User: The target is a type II toxin-antitoxin system HicB family antitoxin from Alphaproteobacteria.

Target sequence: MSRYVALIDGKAGAYGVVFPGLPGCTAMGTTMDEALANAAEALRDWAEATEESGTKIPAPRPLELLRRDAEVKRALAEGASLATVPLVRETGKPVKANLSIDSGVLAAMDEEARRRNLTRSAFVEMLARTMLTRVA

Starting nanobody, numbered sequentially along the chain: QVQLQESGGGLVQAGGSLRLSCAASGYIGSIYAMGWYRQAPGKEREFVAAIDNRGKTFYADSVKGRFTISRDNAKNTVYLQMNSLKPEDTAVYYCAAFLYYSPSADYWGQGTQVTVSS

Folding the sequences together gives this model.
């Protein structure tokens, strides 16, 4: 599973995400978690559009080289953070999965999903998208 | 360079409506999102609403359900429809643009005053 490096920064309650080396691949959100979830979606859509145009998507650039990149260094100096975002190829087809989860944890998950107006499945998927993205 | 020109501010009574416009010009091909911030006297500038190049919209909790952001790509213009205005909405409203090489807003307009009287 390929992981792409992104820059994220928040200003006055709005977070922007850009991917160095992937022109036009960007996202926003009102929270860090929303912005990163939207970034994962944007990366998937960007990759699909690029492949549909007949162009190979570039390989992820090594983090060591990105940290030396002048634009990346400038963004970090201005307060941006690095995140790694996995390229997850979503099919749009839900499938059933059987899981065994501690009953107390599951109850807590269901309570939080209800607070957010989410089904259990939607909450689990939201958690997965969030946890697959890592902020440095 | 990107230039942002706001318009549509003014004085309105509580419960009324205003529509702000922000036209972008210059090197606009790099813009991935545009939005609105506001600053009341003695307060920090705060996020109001944004729309990205994919058409997704984002709102501060304080304006959800009352404000609507939209975009006319042919005119490179973003609109903020403000309904059910309250005195607390009184502020200078700034247009902002986000460019694809930076995760933060890079360009700001001059601001337009919105005053909501009781």
């Amino acid at each position: 599973m390929s992981r792409y490096v992104a820059l994220i920064d928040g200003k006055a309650g709005a977070y922007g995400v850009v991917f160095p080396g992937l022109p036009g691949c960007t996202a926003m959100g009102t929270t860090m978690d929303e912005a990163l979830a939207n970034a994962a979606e944007a990366l998937r859509d960007w990759a699909e559009a690029t492949e549909e145009s007949g162009t190979k998507i570039p390989a992820p650039r090594p983090l060591e080289l990105l940290r030396r990149d002048a634009e990346v260094k400038r963004a970090l100096a201005e307060g941006a953070s690095l995140a790694t975002v996995p390229l997850v190829r979503e099919t749009g087809k839900p499938v059933k999965a059987n899981l065994s989860i501690d009953s107390g944890v599951l109850a807590a998950m269901d309570e939080e999903a209800r607070r957010r107006n989410l089904t259990r499945s939607a909450f689990v998927e939201m958690l997965a998208r969030t946890m697959l993205t890592r902020v440095a | 360079q990107v230039q942002l020109q706001e318009s549509g501010g003014g004085l309105v009574q509580a419960g009324g409506s205003l529509r702000l416009s922000c036209a972008a010009s210059g090197y606009i091909g790099s813009i991935y999102a545009m939005g609105w911030y506001r600053q009341a006297p003695g307060k920090e500038r705060e996020f109001v609403a944004a729309i990205d190049n994919r058409g997704k919209t984002f709102y501060a909790d304080s304006v959800k359900g009352r404000f609507t952001i939209s975009r006319d790509n042919a005119k490179n213009t973003v609109y903020l429809q403000m309904n059910s205005l309250k005195p607390e909405d009184t502020a200078v409203y700034y247009c902002a643009a986000f460019l694809y090489y930076s995760p933060s807003a890079d360009y700001w307009g001059q601001g337009t005053q919105v005053t909501v009287s009781s």

All structures and outcomes here are computed predictions, untested by experiment.

The first round is F58W. The binder's F58, in CDR2, rests against target M28, G29, T30 and E34. Does the edit leave binding intact?

Reply: No, it is predicted to impair binding severely. W58 keeps only target M28 and G29, and binder R54 loses its salt bridge to target E41. The larger ring probably fits poorly and shifts CDR2.

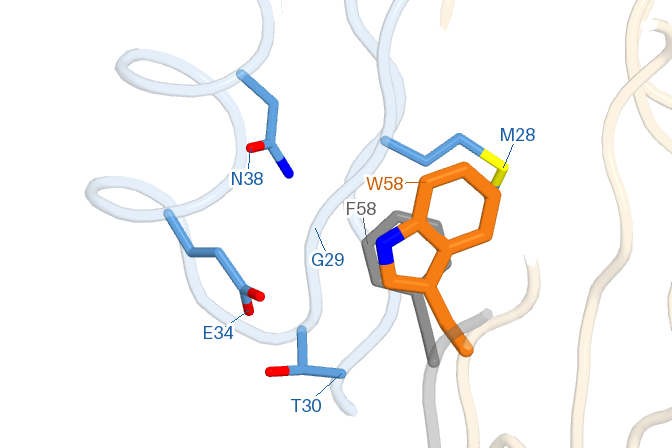
F58W near target M28, G29, T30 and E34, with the old side chain gray, the new one orange and target residues blue. The close-ups each come from a single predicted structure, whose polar contacts are dashed; the description keeps to bonds found in a majority of the models.

User: Binder A50 in CDR2 and F98 in CDR3 both contact target M28. What would you expect A50P+F98L to do to binding?

Reply: Probably weaken it greatly. No reliable bound structure emerges. Proline may distort the binder's strand, or leucine may cover M28 less well, but their effects cannot be separated.

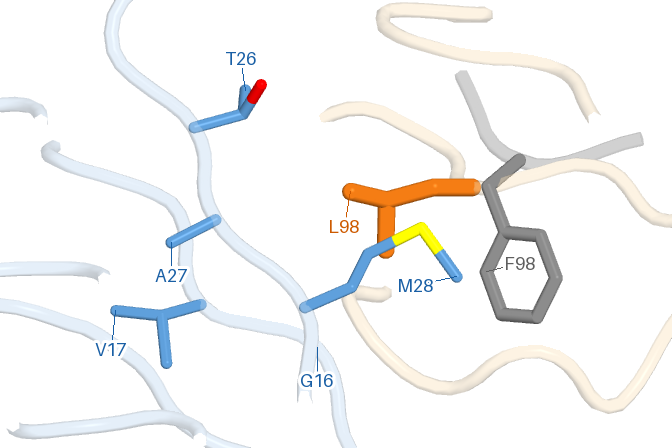
F98L near target G16, V17, T26, A27 and M28.

User: Binder P103, in CDR3, sits against target L7, I8, D9 and G16. Is the P103L variant going to bind worse?

Reply: Yes, it is predicted to bind worse. L103 keeps target L7 and reaches V18 but gives up the rest. Binder Y32 and F47 gain contacts, while R54 loses target E41. Proline's compact, rigid ring seems to suit these target strands better.

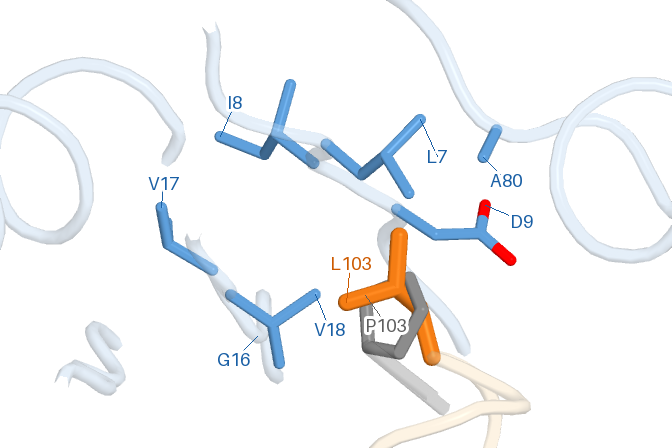
P103L near target L7, I8, D9, G16 and V18.

User: Binder F58 covers target M28 to T30 and E34, while L99 in CDR3 only grazes target V18. Does F58R+L99I leave binding intact?

Reply: No, predicted binding is badly impaired, and the binder cannot be placed with confidence. Putting a charge where a ring covers methionine is a plausible cause, though this round does not isolate it.

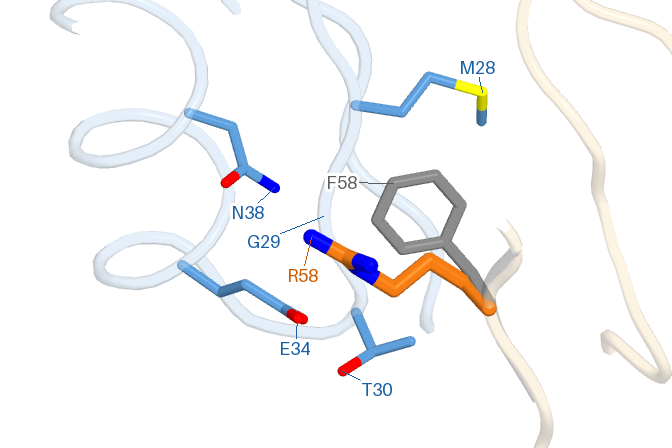
F58R laid onto the parent's pose, near target M28, G29, T30 and E34.

User: Binder Y32, in CDR1, lies across target V18, T26 and M28, and S102 in CDR3 brushes V18. What should Y32L+S102G do to binding, if anything?

Reply: The prediction is a large weakening, with no dependable pose. Leucine may fail to span the ring's patch, glycine may loosen CDR3, or both.

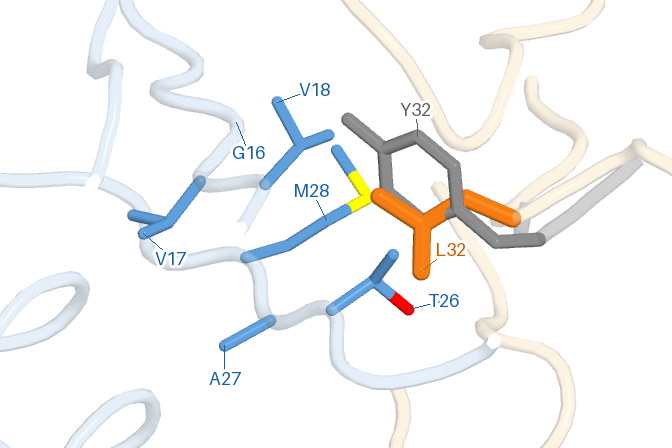
Y32L laid onto the parent's pose, near target V18, T26 and M28.

User: Binder S104, in CDR3, scarcely reaches target D9. Is the S104I variant going to bind worse?

Reply: No, about equally in the prediction. I104 settles against D9, while binder F58 loses target E34. A hydrophobic side chain probably gains little beside an aspartate. The starting design remains the parent.

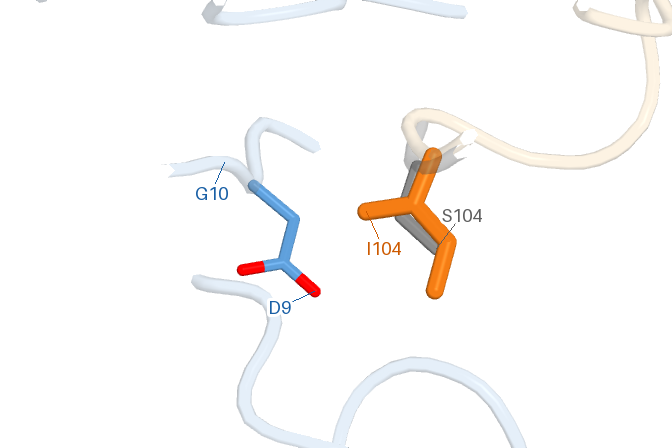
S104I near target D9 and G10.

User: Binder A105, also in CDR3, makes only glancing contact with target K11. Does A105P leave binding intact?

Reply: Yes, and it improves predicted binding. P105 rests on target A12, binder P103 gains a backbone-to-backbone hydrogen bond with target G16, and framework F47 reaches target G13, though binder R54 packs less against target E41. Proline restricts the backbone and may hold CDR3 in a shape that fits. A105P is carried forward as the parent.

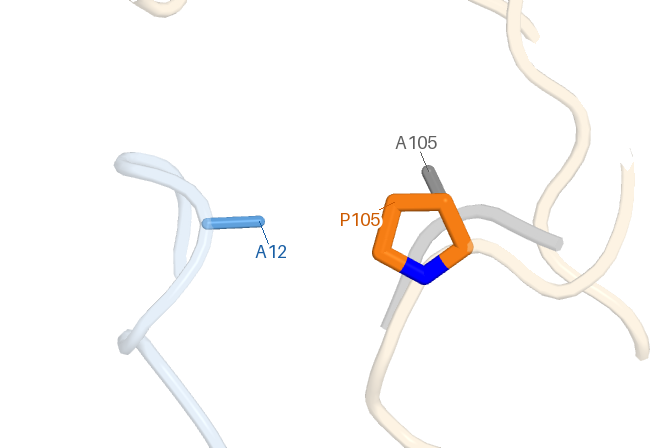
A105P near target A12.

User: Binder N53, in CDR2, skims target G24 and T26, while P103 contacts target L7 to D9 and bonds to G16. What would you expect from N53Y+P103F?

Reply: Probably much weaker binding. There is no trustworthy complex to inspect. Both edits add bulk, and losing proline might also undo the backbone pairing with G16.

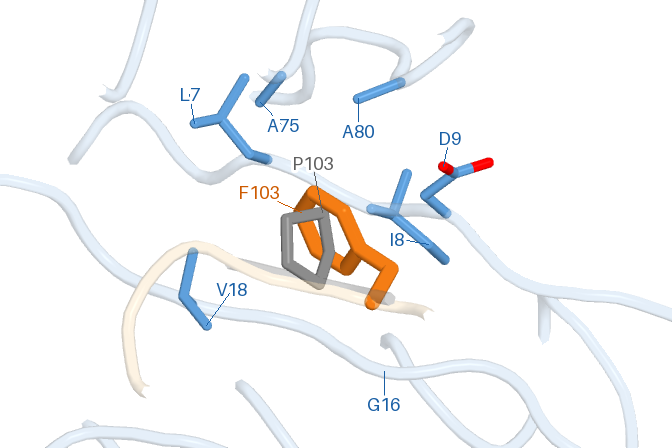
P103F near target L7, I8, D9, G16 and V18.

User: Binder Y32 still spans target V18, T26 and M28. Is the Y32F variant going to bind worse?

Reply: Yes, far worse by prediction, with no convincing placement. Only a hydroxyl is removed, and the parent's contacts do not explain so large a loss.

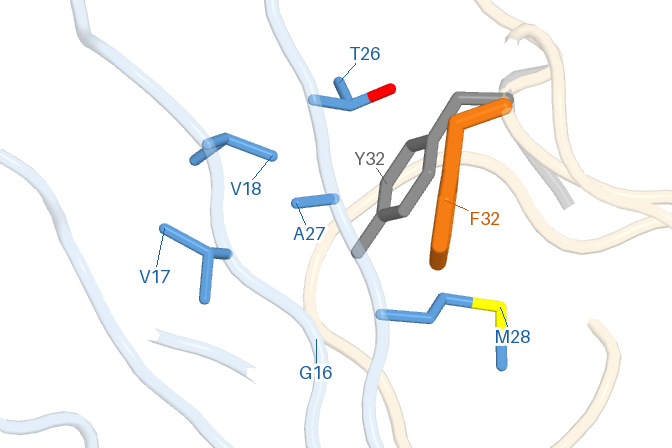
Y32F near target V18, T26 and M28.

User: In this parent, binder F58 lies on target M28, G29 and T30. Does F58V leave binding intact?

Reply: No, it impairs modelled binding. V58 keeps target M28 and G29 but loses T30, which binder F47 picks up, and binder A33 comes off M28. Valine is probably too short to replace the ring.

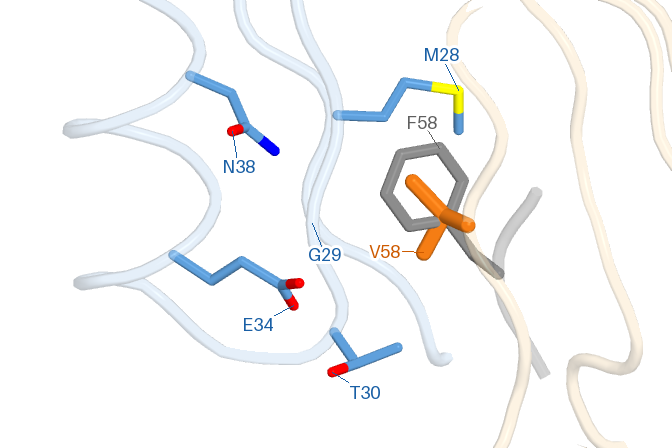
F58V near target M28, G29, T30 and E34.

User: Binder Y32 contacts target V18, T26 and M28, and Y100 in CDR3 leans on target P23. What would you expect Y32F+Y100M to do to binding?

Reply: Probably strengthen it. F32 keeps the same partners, and M100 touches target G24 as well as P23. Since Y32F alone fares badly on the same parent, Y100M makes the difference here, perhaps because flexible methionine follows the target loop more closely. Whether it helps without F32 is unknown. Both edits join A105P in the parent.

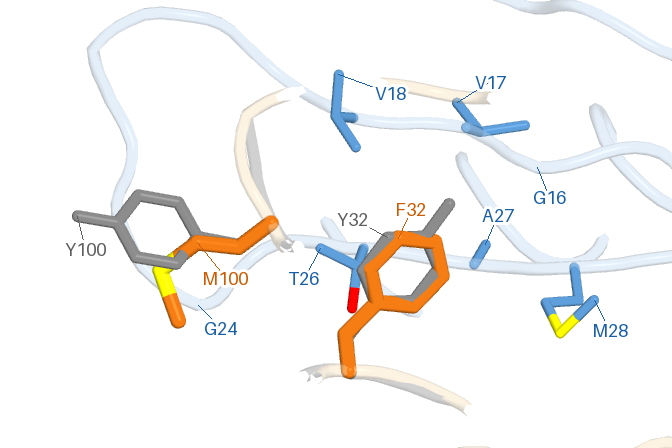
Y32F+Y100M near target V18, G24, T26 and M28.

User: In the binder's CDR3, F98 meets target M28 and Y101 meets target E71. Is the F98W+Y101S variant going to bind worse?

Reply: No, it is predicted to bind better. W98 stays on M28, and S101 only brushes target V18 and E71. Framework Y37 gains a hydrogen bond to the backbone of target A12, although binder K56 loses one to target N38 and M100 leaves target P23. A broader ring at 98 or less bulk at 101 may seat the binder better, but neither edit is isolated. Both enter the parent.

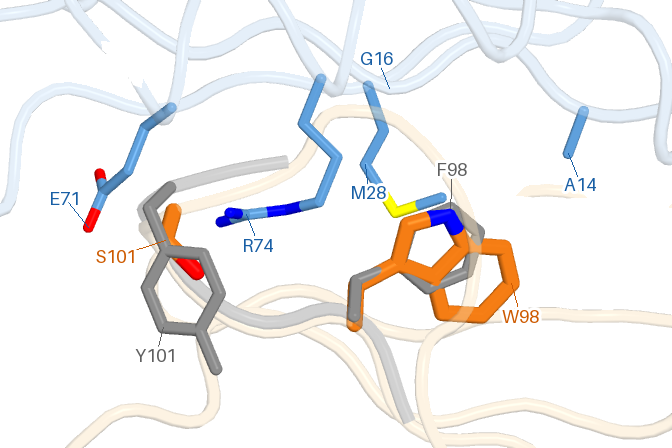
F98W+Y101S near target A14, G16, M28, E71 and R74.

User: Binder A33, in CDR1, touches target M28, and F58 covers target M28 to T30 and E34. Does A33G+F58Y leave binding intact?

Reply: Yes, predicted binding is essentially untouched. Y58 covers the same patch, suggesting that a similar ring fits. Binder G33 and A50 largely release M28, while K56 regains its hydrogen bond to target N38. Gains and losses may cancel, and the parent stays.

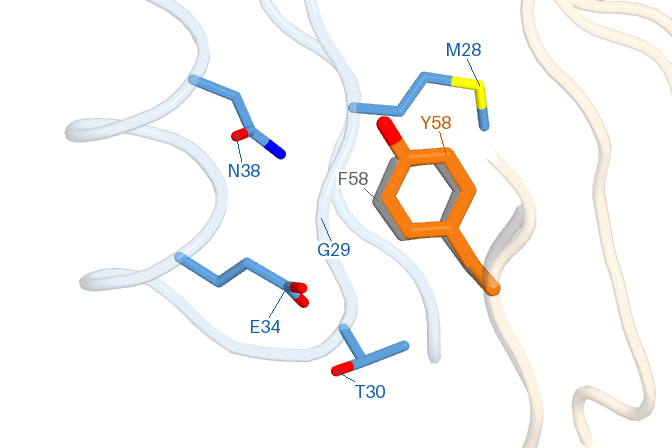
F58Y near target M28, G29, T30, E34 and N38.

User: Binder W98 lies on target M28, and P103 fits against target L7 to D9 while bonding to G16. What should W98R+P103F do to binding?

Reply: It is expected to weaken it greatly. R98 leaves M28 for a hydrogen bond to the backbone of target A14. F103 keeps L7 to D9 and reaches target V18 and A75, but loses G16 and its bond. Binder F32, D52 and S104 also lose contacts. The new interactions apparently cannot replace nonpolar cover on M28 and the backbone pairing.

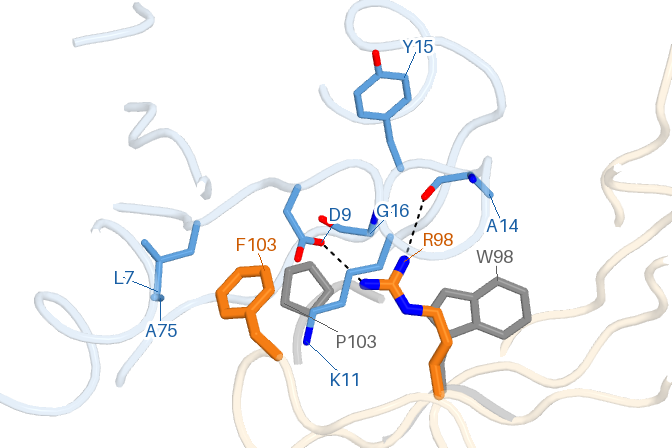
W98R+P103F, with the parent laid onto the new pose, near target L7, D9, A14, G16 and A75.

User: Binder L99 hardly meets target V18. Is the L99I variant going to bind worse?

Reply: No, the modelled binding is about equal, and the parent stays. I99 is just as marginal to the interface. That points to F58R as the likely problem in F58R+L99I, although the parent differs.

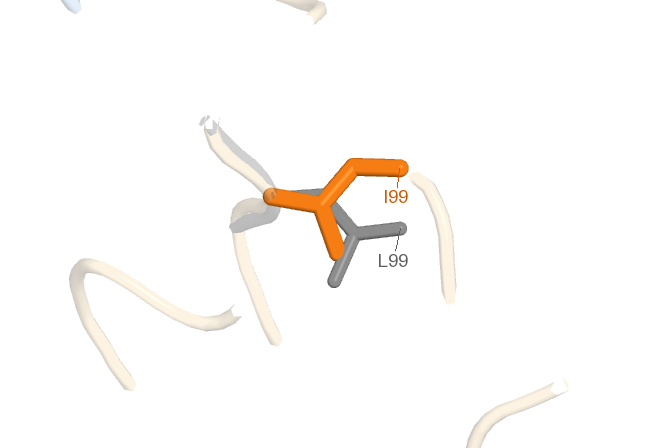
L99I, with no target residue close enough to be drawn.

User: Binder K56, in CDR2, touches target N38 and forms a salt bridge with E41, while P105 rests on target A12. Does K56N+P105W leave binding intact?

Reply: No, computed binding falls sharply, and the pose is uncertain. Neutral asparagine cannot make the salt bridge, and tryptophan replaces a backbone restraint with bulk. Either could be responsible.

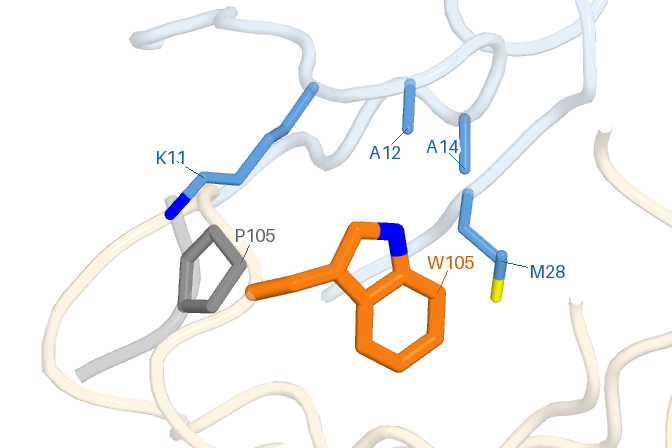
P105W near target K11, A12, A14 and M28.

User: Which design comes out best, and what does this target want from a binder?

Reply: The best is Y32F+F98W+Y100M+Y101S+A105P, predicted to bind far better than the start, with a confidently modelled interface.

Its sequence: QVQLQESGGGLVQAGGSLRLSCAASGYIGSIFAMGWYRQAPGKEREFVAAIDNRGKTFYADSVKGRFTISRDNAKNTVYLQMNSLKPEDTAVYYCAAWLMSSPSPDYWGQGTQVTVSS

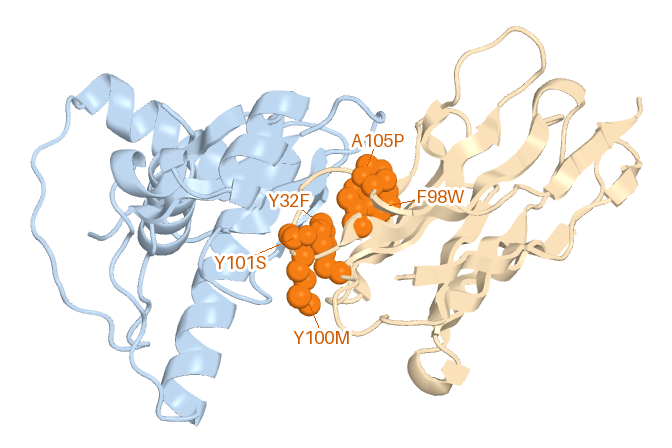
The final complex, with the target pale blue, the binder pale orange and side chains that differ from the start as orange spheres.

The predictions favor a mostly nonpolar enclosure around target M28, built from binder F32, F58 and W98, with A33, A50 and D52 alongside. Position 58 prefers a ring of phenylalanine's size: tyrosine appears tolerated, while valine and tryptophan fare worse. Context matters too, since F32 is favored only together with M100, and the gain with W98 comes paired with S101.

In CDR3, they favor proline at 103, against target L7 to D9 and bonded through its backbone to G16, and at 105, against target A12. Framework Y37 and F47 support this edge along target A12 to A14. On the other side, positively charged binder R54 and K56 meet the acidic helix bearing target E41 and D45, though no edit isolates their value.

The predictions argue against replacing either proline with a bulky residue, trading the rings around M28 for aliphatic or charged side chains, or removing the charge at 56. Much of that evidence comes from paired edits, so it is firmest at binder positions 58 and 103, where single edits support it.